Mutational analysis of a nanobody directed at an SIS domain-containing protein

The target was an SIS domain-containing protein from Pseudomonadota.

Target sequence: MTRSRTPLEAAAGKLIAAIQKEWGIEAGEPGSAESEKVMHAAHGLLQAAAKSGSIAGVIGSGSVSTFLGEQWVQAHPRVLPYIAALEDA

Starting nanobody, numbered sequentially along the chain: QVQLQESGGGLVQAGGSLRLSCAASGRISDNYPIGWFRQAPGKEREFVTAISWYPDIPNYADSVKGRFTISRDNAKNTAYLQMNSLKPEDTAVYYCAGGDEFFSKSEEWWDYWGQGTQVTVSS

Here is the predicted structure of the unmutated complex.
Amino acid sequence: MTRSRTPLEAAAGKLIAAIQKEWGIEAGEPGSAESEKVMHAAHGLLQAAAKSGSIAGVIGSGSVSTFLGEQWVQAHPRVLPYIAALEDA
Amino acid sequence: QVQLQESGGGLVQAGGSLRLSCAASGRISDNYPIGWFRQAPGKEREFVTAISWYPDIPNYADSVKGRFTISRDNAKNTAYLQMNSLKPEDTAVYYCAGGDEFFSKSEEWWDYWGQGTQVTVSS
């Protein structure tokens, strides 16, 4: 381990893990490519948290749900608590 | 705690193949991803590939797609990196890495590291 994670970084990491779990549930299904794209987008949130201590530079005045894709988020409600936790961090 | 040990490195001719192993010890949760990074002389360590325990879907750096394959053997708690069509540019120390919850292409998010195994591809 090279350094401690901030609460914002930890929240972003937990969101990534939740998306990866959705992706794994979908293995071999038509929708798994979209979940993979969303997982990579969520790494952008982690990178912003690490680089500047804020996700605002990536999502602007919008929401994490809009950034990841509203349709995808609505189809994957298990990620909603992790989105909320990240926005509250 | 996870302890990682690489094996299988060595000298190989260009165009040849080599298989690396990464044995994990201790308890491993369902969420522990395992990946491979490499560091060539005079360069920064770079992402090669990773696979999560769940999902069981590999991810590859563009430079190795189609030539390298990551897999794992649950019974042996071991991940493998099959390297085919090796090029001199693949010469590096290869490190096995383990994450705690998720994988990343950035090394800073990996919590556990092996000591590395040398791969040398002669022309």
């Amino acid at each position: 381990m090279t350094r401690s994670r901030t609460p914002l970084e930890a929240a972003a990491g937990k969101l990534i893990a939740a998306i990866q779990k959705e992706w794994g549930i979908e293995a071999g299904e038509p929708g798994s490519a979209e979940s993979e794209k969303v997982m990579h987008a969520a790494h952008g949130l982690l990178q912003a948290a690490a680089k500047s201590g804020s996700i605002a530079g990536v999502i602007g005045s919008g929401s994490v749900s809009t950034f990841l894709g509203e349709q995808w988020v609505q189809a994957h409600p298990r990620v909603l608590p992790y989105i909320a936790a990240l926005e509250d961090a | 705690q996870v302890q990682l040990q690489e094996s299988g490195g060595g000298l190989v001719q260009a165009g040849g193949s080599l298989r690396l192993s990464c044995a994990a010890s201790g308890r491993i949760s369902d969420n522990y991803p395992i990946g491979w990074f490499r560091q060539a002389p005079g360069k920064e360590r770079e992402f090669v590939t990773a696979i999560s325990w769940y999902p069981d879907i590999p991810n590859y750096a563009d430079s190795v797609k189609g030539r390298f394959t990551i897999s794992r053997d649950n019974a042996k708690n071991t991940a493998y990196l099959q390297m085919n069509s090796l090029k001199p540019e693949d010469t590096a120390v290869y490190y096995c890495a383990g994450g705690d919850e998720f994988f990343s292409k950035s090394e800073e998010w990996w919590d556990y590291w092996g000591q590395g195994t040398q791969v040398t591809v002669s022309s």

All structures and binding outcomes described here came from computed models of the complex, and none was measured.

1. Y54V gave a predicted binder about equal to the starting design, which remained the incumbent. In CDR2, Tyr54 had rested against target residues Lys21, Gly24 and Ile25, whereas valine only grazed Lys21. Binder Phe103 gained a backbone hydrogen bond to target Gln20, which may have offset the lost packing.

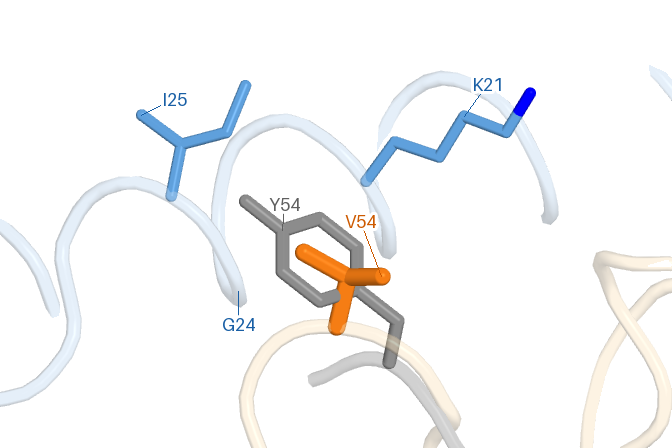
Y54V beside target Lys21, Gly24 and Ile25, with the old side chain in gray, the new one in orange and target residues in blue. Dashes in these pictures mark polar contacts in a single prediction; the description keeps to bonds found in a majority of the models.

2. W109S produced a poorer predicted binder and was not kept. Trp109 in CDR3 had lain against target Arg5, Glu9, Leu46 and Ala50 and made a backbone hydrogen bond to Arg5. The serine candidate could not be placed reliably, probably because a small polar group cannot cover the surface that the indole did.

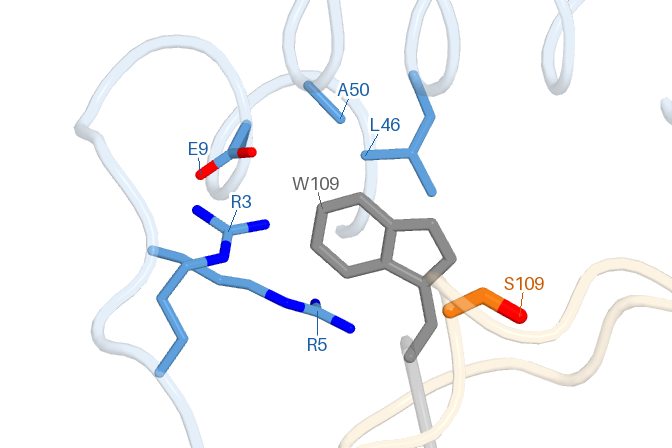
W109S with target Arg5, Glu9, Leu46 and Ala50.

3. With F102S, the nanobody was a poorer predicted binder than the incumbent. The CDR3 phenyl ring had contacted target Arg5 and a nonpolar helical patch formed by Gly13, Ile16, Ala17 and Leu46. Serine left the binding mode uncertain, suggesting that burial of this patch helped anchor the loop.

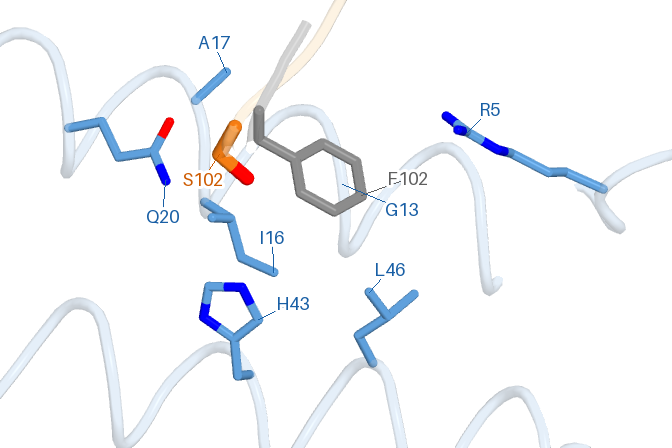
F102S laid onto the earlier design's pose, with target Arg5, Gly13, Ile16, Ala17 and Leu46.

4. The S52Y candidate was neither a better nor a poorer predicted binder, so the incumbent stood. Ser52 in CDR2 had made no consistent target contact, while tyrosine reached Gln20, Trp23 and Met39 of the target. The ring was accommodated, but its extra packing brought no evident advantage.

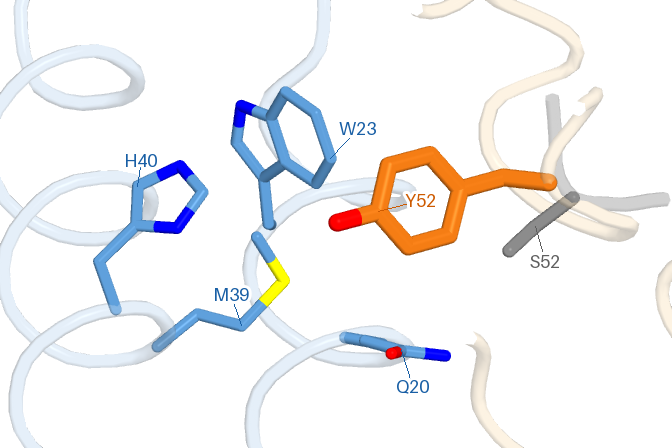
S52Y with target Gln20, Trp23, Met39 and His40.

5. S104N yielded a poorer predicted binder and was set aside. Ser104 in CDR3 had only brushed target His43, yet asparagine gave no dependable model of the complex. The larger amide may have lacked room beside the target helix.

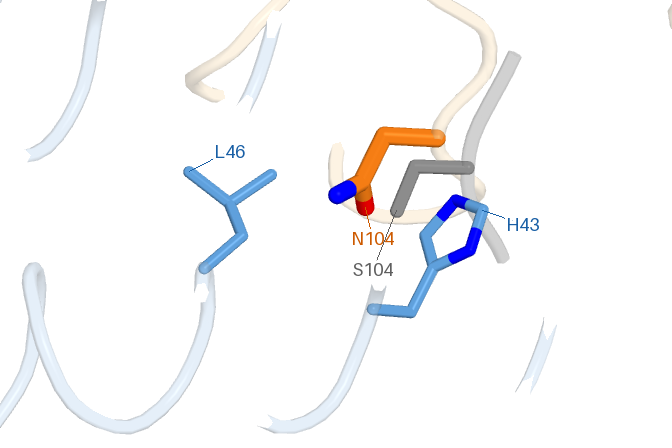
S104N with target His43 and Leu46.

6. W109K made the nanobody a poorer predicted binder, and tryptophan was retained. As with serine, no trustworthy binding arrangement emerged. Lysine is long but lacks the flat face that had met target Leu46 and Ala50, so both substitutions pointed to a need for broad hydrophobic contact.

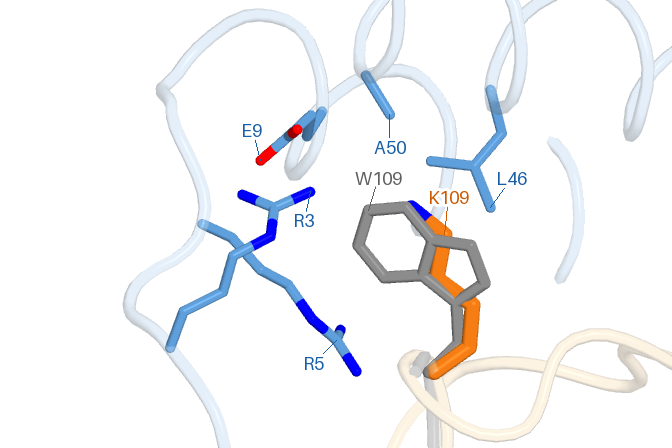
W109K laid onto the earlier design's pose, with target Arg5, Glu9, Leu46 and Ala50.

7. W53L gave a better predicted binder, which became the incumbent. Neither side chain at this CDR2 position engaged the target consistently. Elsewhere, binder Phe103 gained a backbone hydrogen bond to target Gln20, while binder Tyr54 and Phe102 lost their packing against target Gly24 and Arg5, respectively. The benefit was presumably indirect, perhaps because the smaller residue let the loops settle differently.

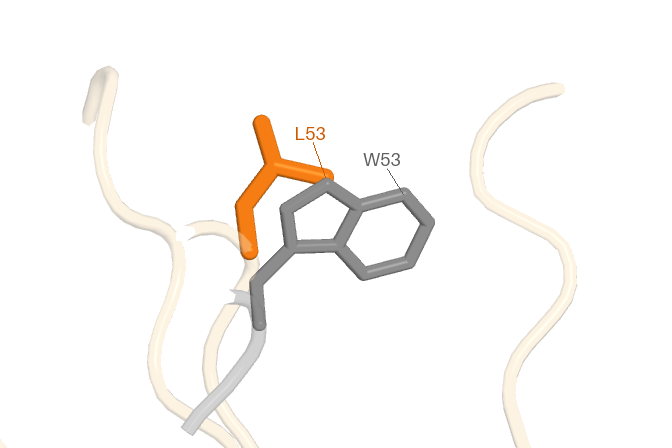
W53L, with no target residue close enough to be drawn.

8. Y54I produced a far better predicted binder and was carried forward with W53L. Isoleucine lay against target Lys21, as tyrosine had. Target Arg5 lost both its backbone hydrogen bond with binder Trp109 and its salt bridge with binder Asp111, so the contacts did not explain the gain. Isoleucine may have fitted the aliphatic stem of Lys21 better than tyrosine or the shorter valine, although valine had been tested only before W53L.

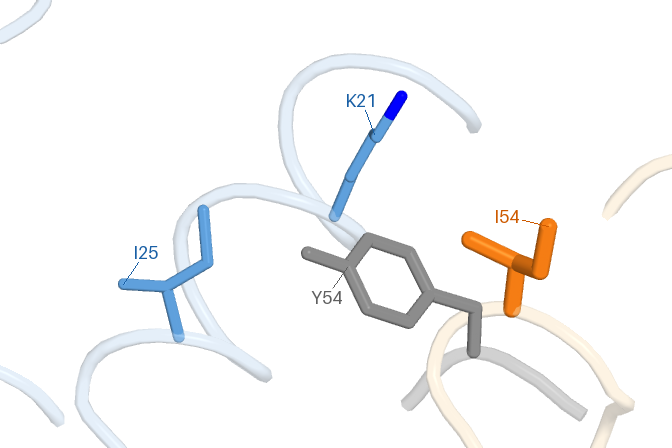
Y54I with target Lys21 and Ile25.

9. The P33Q candidate was a poorer predicted binder and was discarded. Pro33 in CDR1 had no persistent target contact, and glutamine only just reached target Gln20. Binder Glu101 gained a salt bridge to target Arg5, binder Phe103 a backbone hydrogen bond to target His43, and binder Trp109 packing with target Glu9. However, Phe103 ceased to rest on target Gln20 and Trp23, and binder Ser104 lost the hydrogen bond it had by then formed with His43. Proline's rigidity may have supported a more favorable CDR3 arrangement.

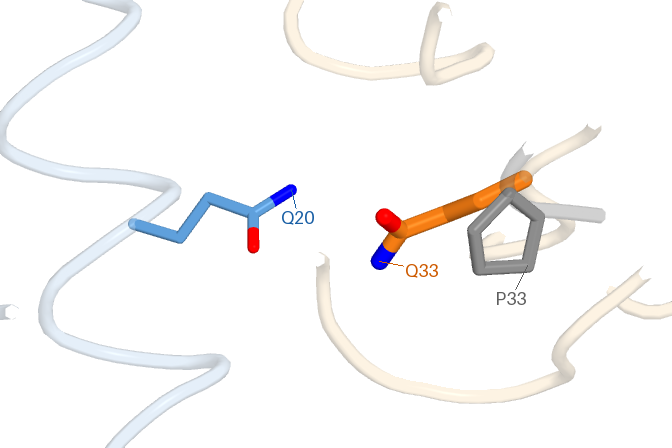
P33Q with target Gln20.

10. N59G resulted in a far poorer predicted binder, leaving the incumbent unchanged. Asn59 in CDR2 had leaned on target Trp23 and hydrogen-bonded to target Glu36. Glycine has no side chain for either role and adds backbone flexibility, which could explain why this candidate had no well-defined position on the target.

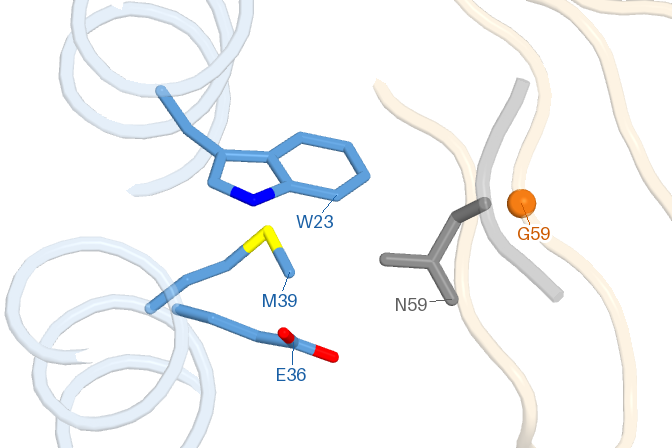
N59G with target Trp23, Glu36 and Met39.

11. With Y112F, the nanobody was a far poorer predicted binder, and the mutation was dropped. Tyr112 in CDR3 had made glancing contact with target Thr2. Phenylalanine held no stable contact, while binder Trp109 gained packing against target Glu9. These small changes did not account for the heavy cost of removing a hydroxyl group.

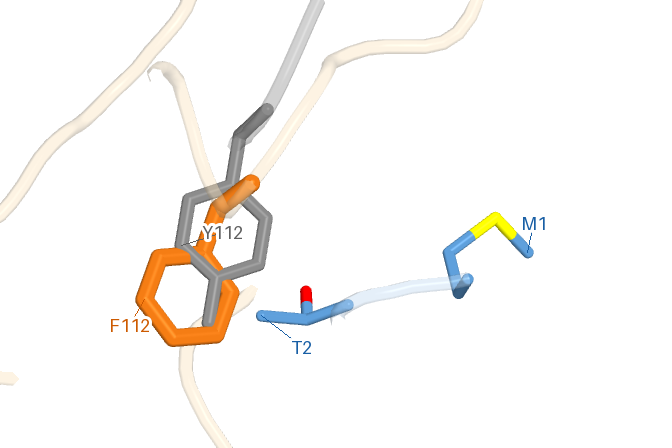
Y112F with target Met1 and Thr2.

12. F102Y gave a far poorer predicted binder and was rejected. Phe102 had sat against target Gly13, Ile16, Ala17 and Leu46, but the tyrosine candidate could not be positioned with confidence. Its hydroxyl would probably have been crowded or buried without a partner. Together with F102S, this suggested that the patch favored a large, wholly nonpolar side chain.

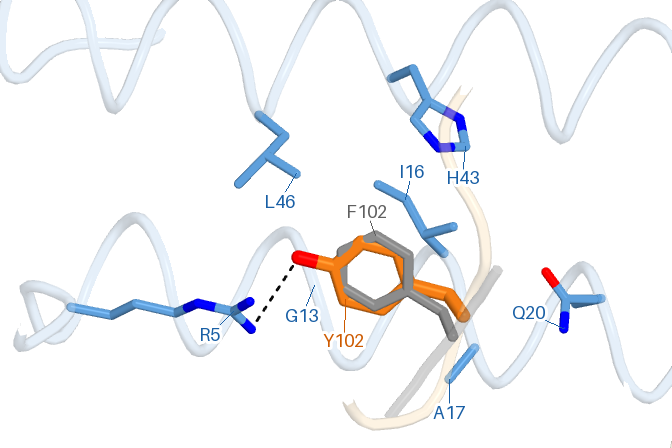
F102Y with target Gly13, Ile16, Ala17 and Leu46.

13. I57L yielded a poorer predicted binder, so isoleucine stayed. Ile57 in CDR2 had spanned target Trp23, Gly24 and Ala27, and leucine kept all but Gly24. Because these side chains are isomers, shape was the likely cause: branching nearer the backbone may better fill the hollow that glycine leaves on a helix.

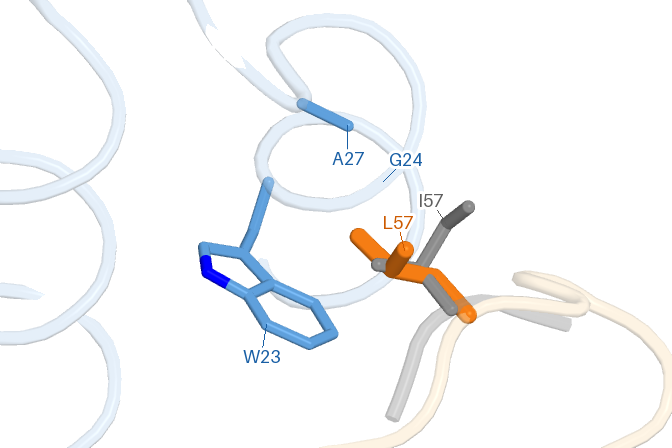
I57L with target Trp23, Gly24 and Ala27.

14. The S106D candidate was a better predicted binder and replaced the incumbent. Neither serine nor aspartate at this CDR3 position made sustained contact with the target. An effect on loop conformation or longer-range electrostatics was possible, but the contacts offered no explanation.

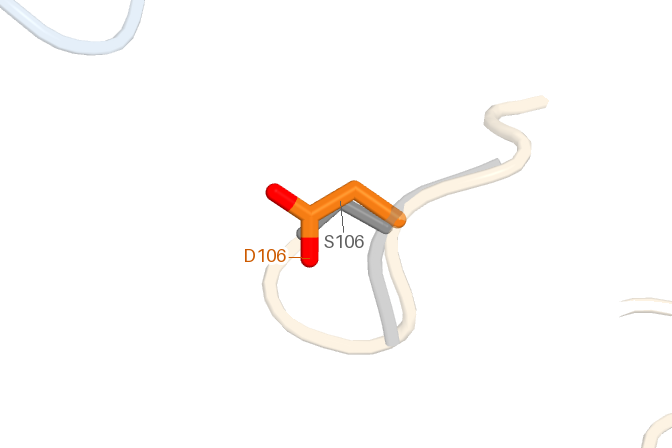
S106D, with no target residue close enough to be drawn.

15. S52L made the nanobody a far poorer predicted binder and was not adopted. Unlike serine, leucine reached target Gln20, and binder Trp109 gained packing with target Arg5 and Glu9. Meanwhile, binder Ile54 and Pro55 lost their packing against target Lys21 and Trp23, respectively, and binder Ser104 lost its hydrogen bond to target His43. Since tyrosine had been tolerated in the starting design, bulk alone was an unlikely cause. Leucine's shape or the mutated neighbors may have mattered.

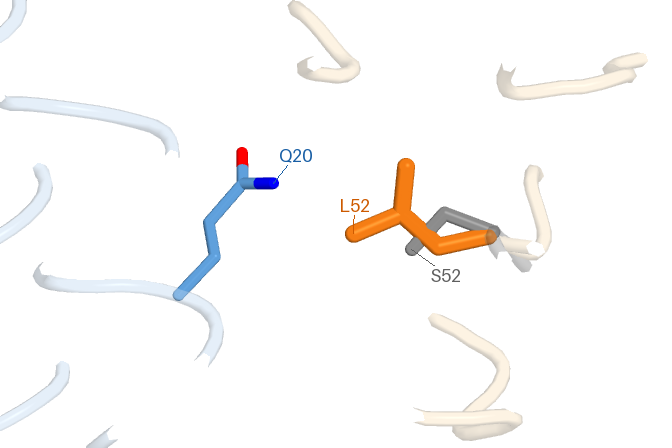
S52L with target Gln20.

16. P33Q, now tested on the incumbent carrying S106D, gave a far poorer predicted binder and was not retained. Glutamine again skimmed target Gln20, where proline had made no lasting contact. Binder Ile54 and Phe103 gained backbone hydrogen bonds to target Gln20 and His43, respectively, and binder Glu101 formed a salt bridge with target Arg5. These gains were apparently outweighed by losses in CDR2, where Ile57 parted from target Ala27 and Asn59 from target Trp23 and Glu36.

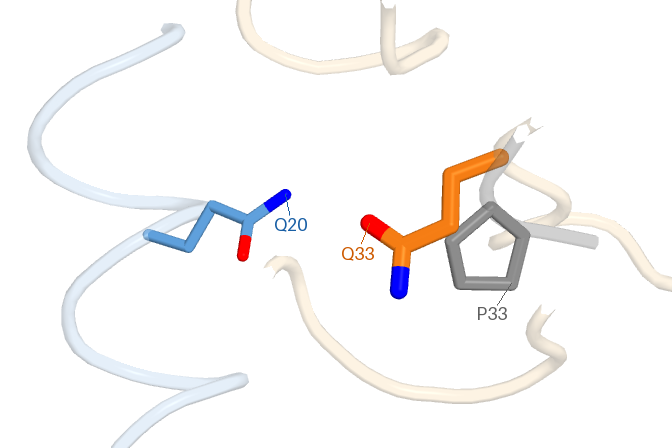
P33Q beside target Gln20.

17. I57G produced a far poorer predicted binder, and the incumbent stood. Without the side chain that had covered target Trp23, Gly24 and Ala27, no reliable complex was obtained. The penalty exceeded that of leucine, consistent with a need for both hydrophobic bulk and a matching shape.

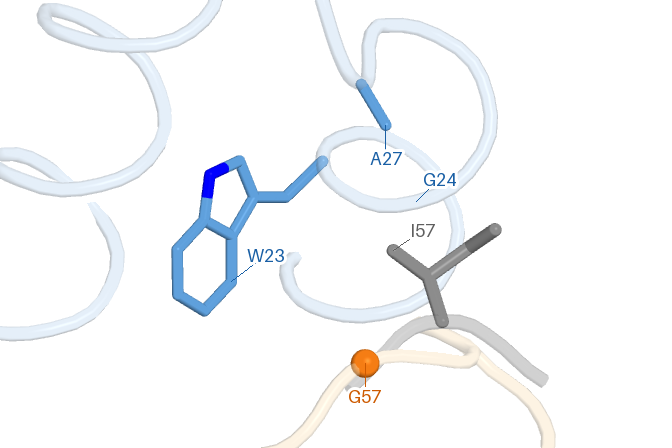
I57G with target Trp23, Gly24 and Ala27.

The best design combined W53L, Y54I and S106D. It was a far better predicted binder than the starting nanobody, although confidence in its modelled interface was only moderate.

Final sequence: QVQLQESGGGLVQAGGSLRLSCAASGRISDNYPIGWFRQAPGKEREFVTAISLIPDIPNYADSVKGRFTISRDNAKNTAYLQMNSLKPEDTAVYYCAGGDEFFSKDEEWWDYWGQGTQVTVSS

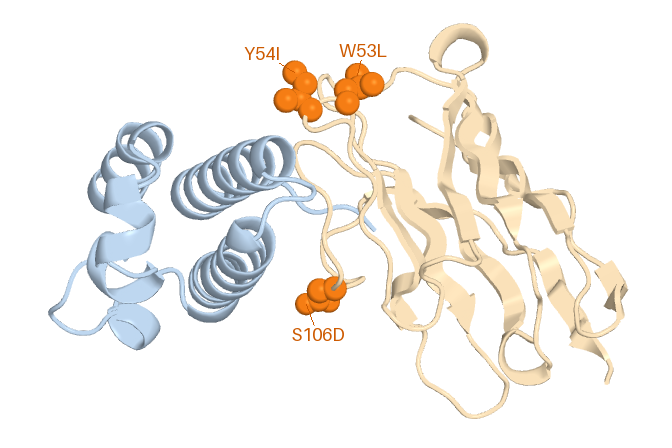
The final complex, with the target in pale blue, the binder in pale orange and the W53L, Y54I and S106D side chains as orange spheres.

Overall, the predictions favored closely fitted nonpolar side chains against the target's helices. In CDR3, these were Phe102 on target Gly13, Ile16, Ala17 and Leu46, Phe103 on target Gln20, Trp23 and Met39, and Trp109 on target Leu46 and Ala50. In CDR2, Ile54 met target Lys21, while Pro55 and Ile57 covered the surface around target Trp23 and Gly24. Polar contacts completed the modelled interface, pairing binder Asn59 and Lys105 with target Glu36, binder Glu101 with target Lys14, and the small binder Ser104 with target His43. Binder Pro55, Glu101, Phe103 and Lys105 were never mutated, so their roles rested on contacts alone.

At binder positions with little or no target contact, the predictions favored Pro33, Leu53, Asp106 and Tyr112. They disfavored hydroxyl-bearing residues at 102, small or charged residues at 109, glycine at 57 or 59, leucine at 52 or 57, and asparagine at 104. Candidates that added contacts while giving up packing on target Trp23 were consistently poorer predicted binders.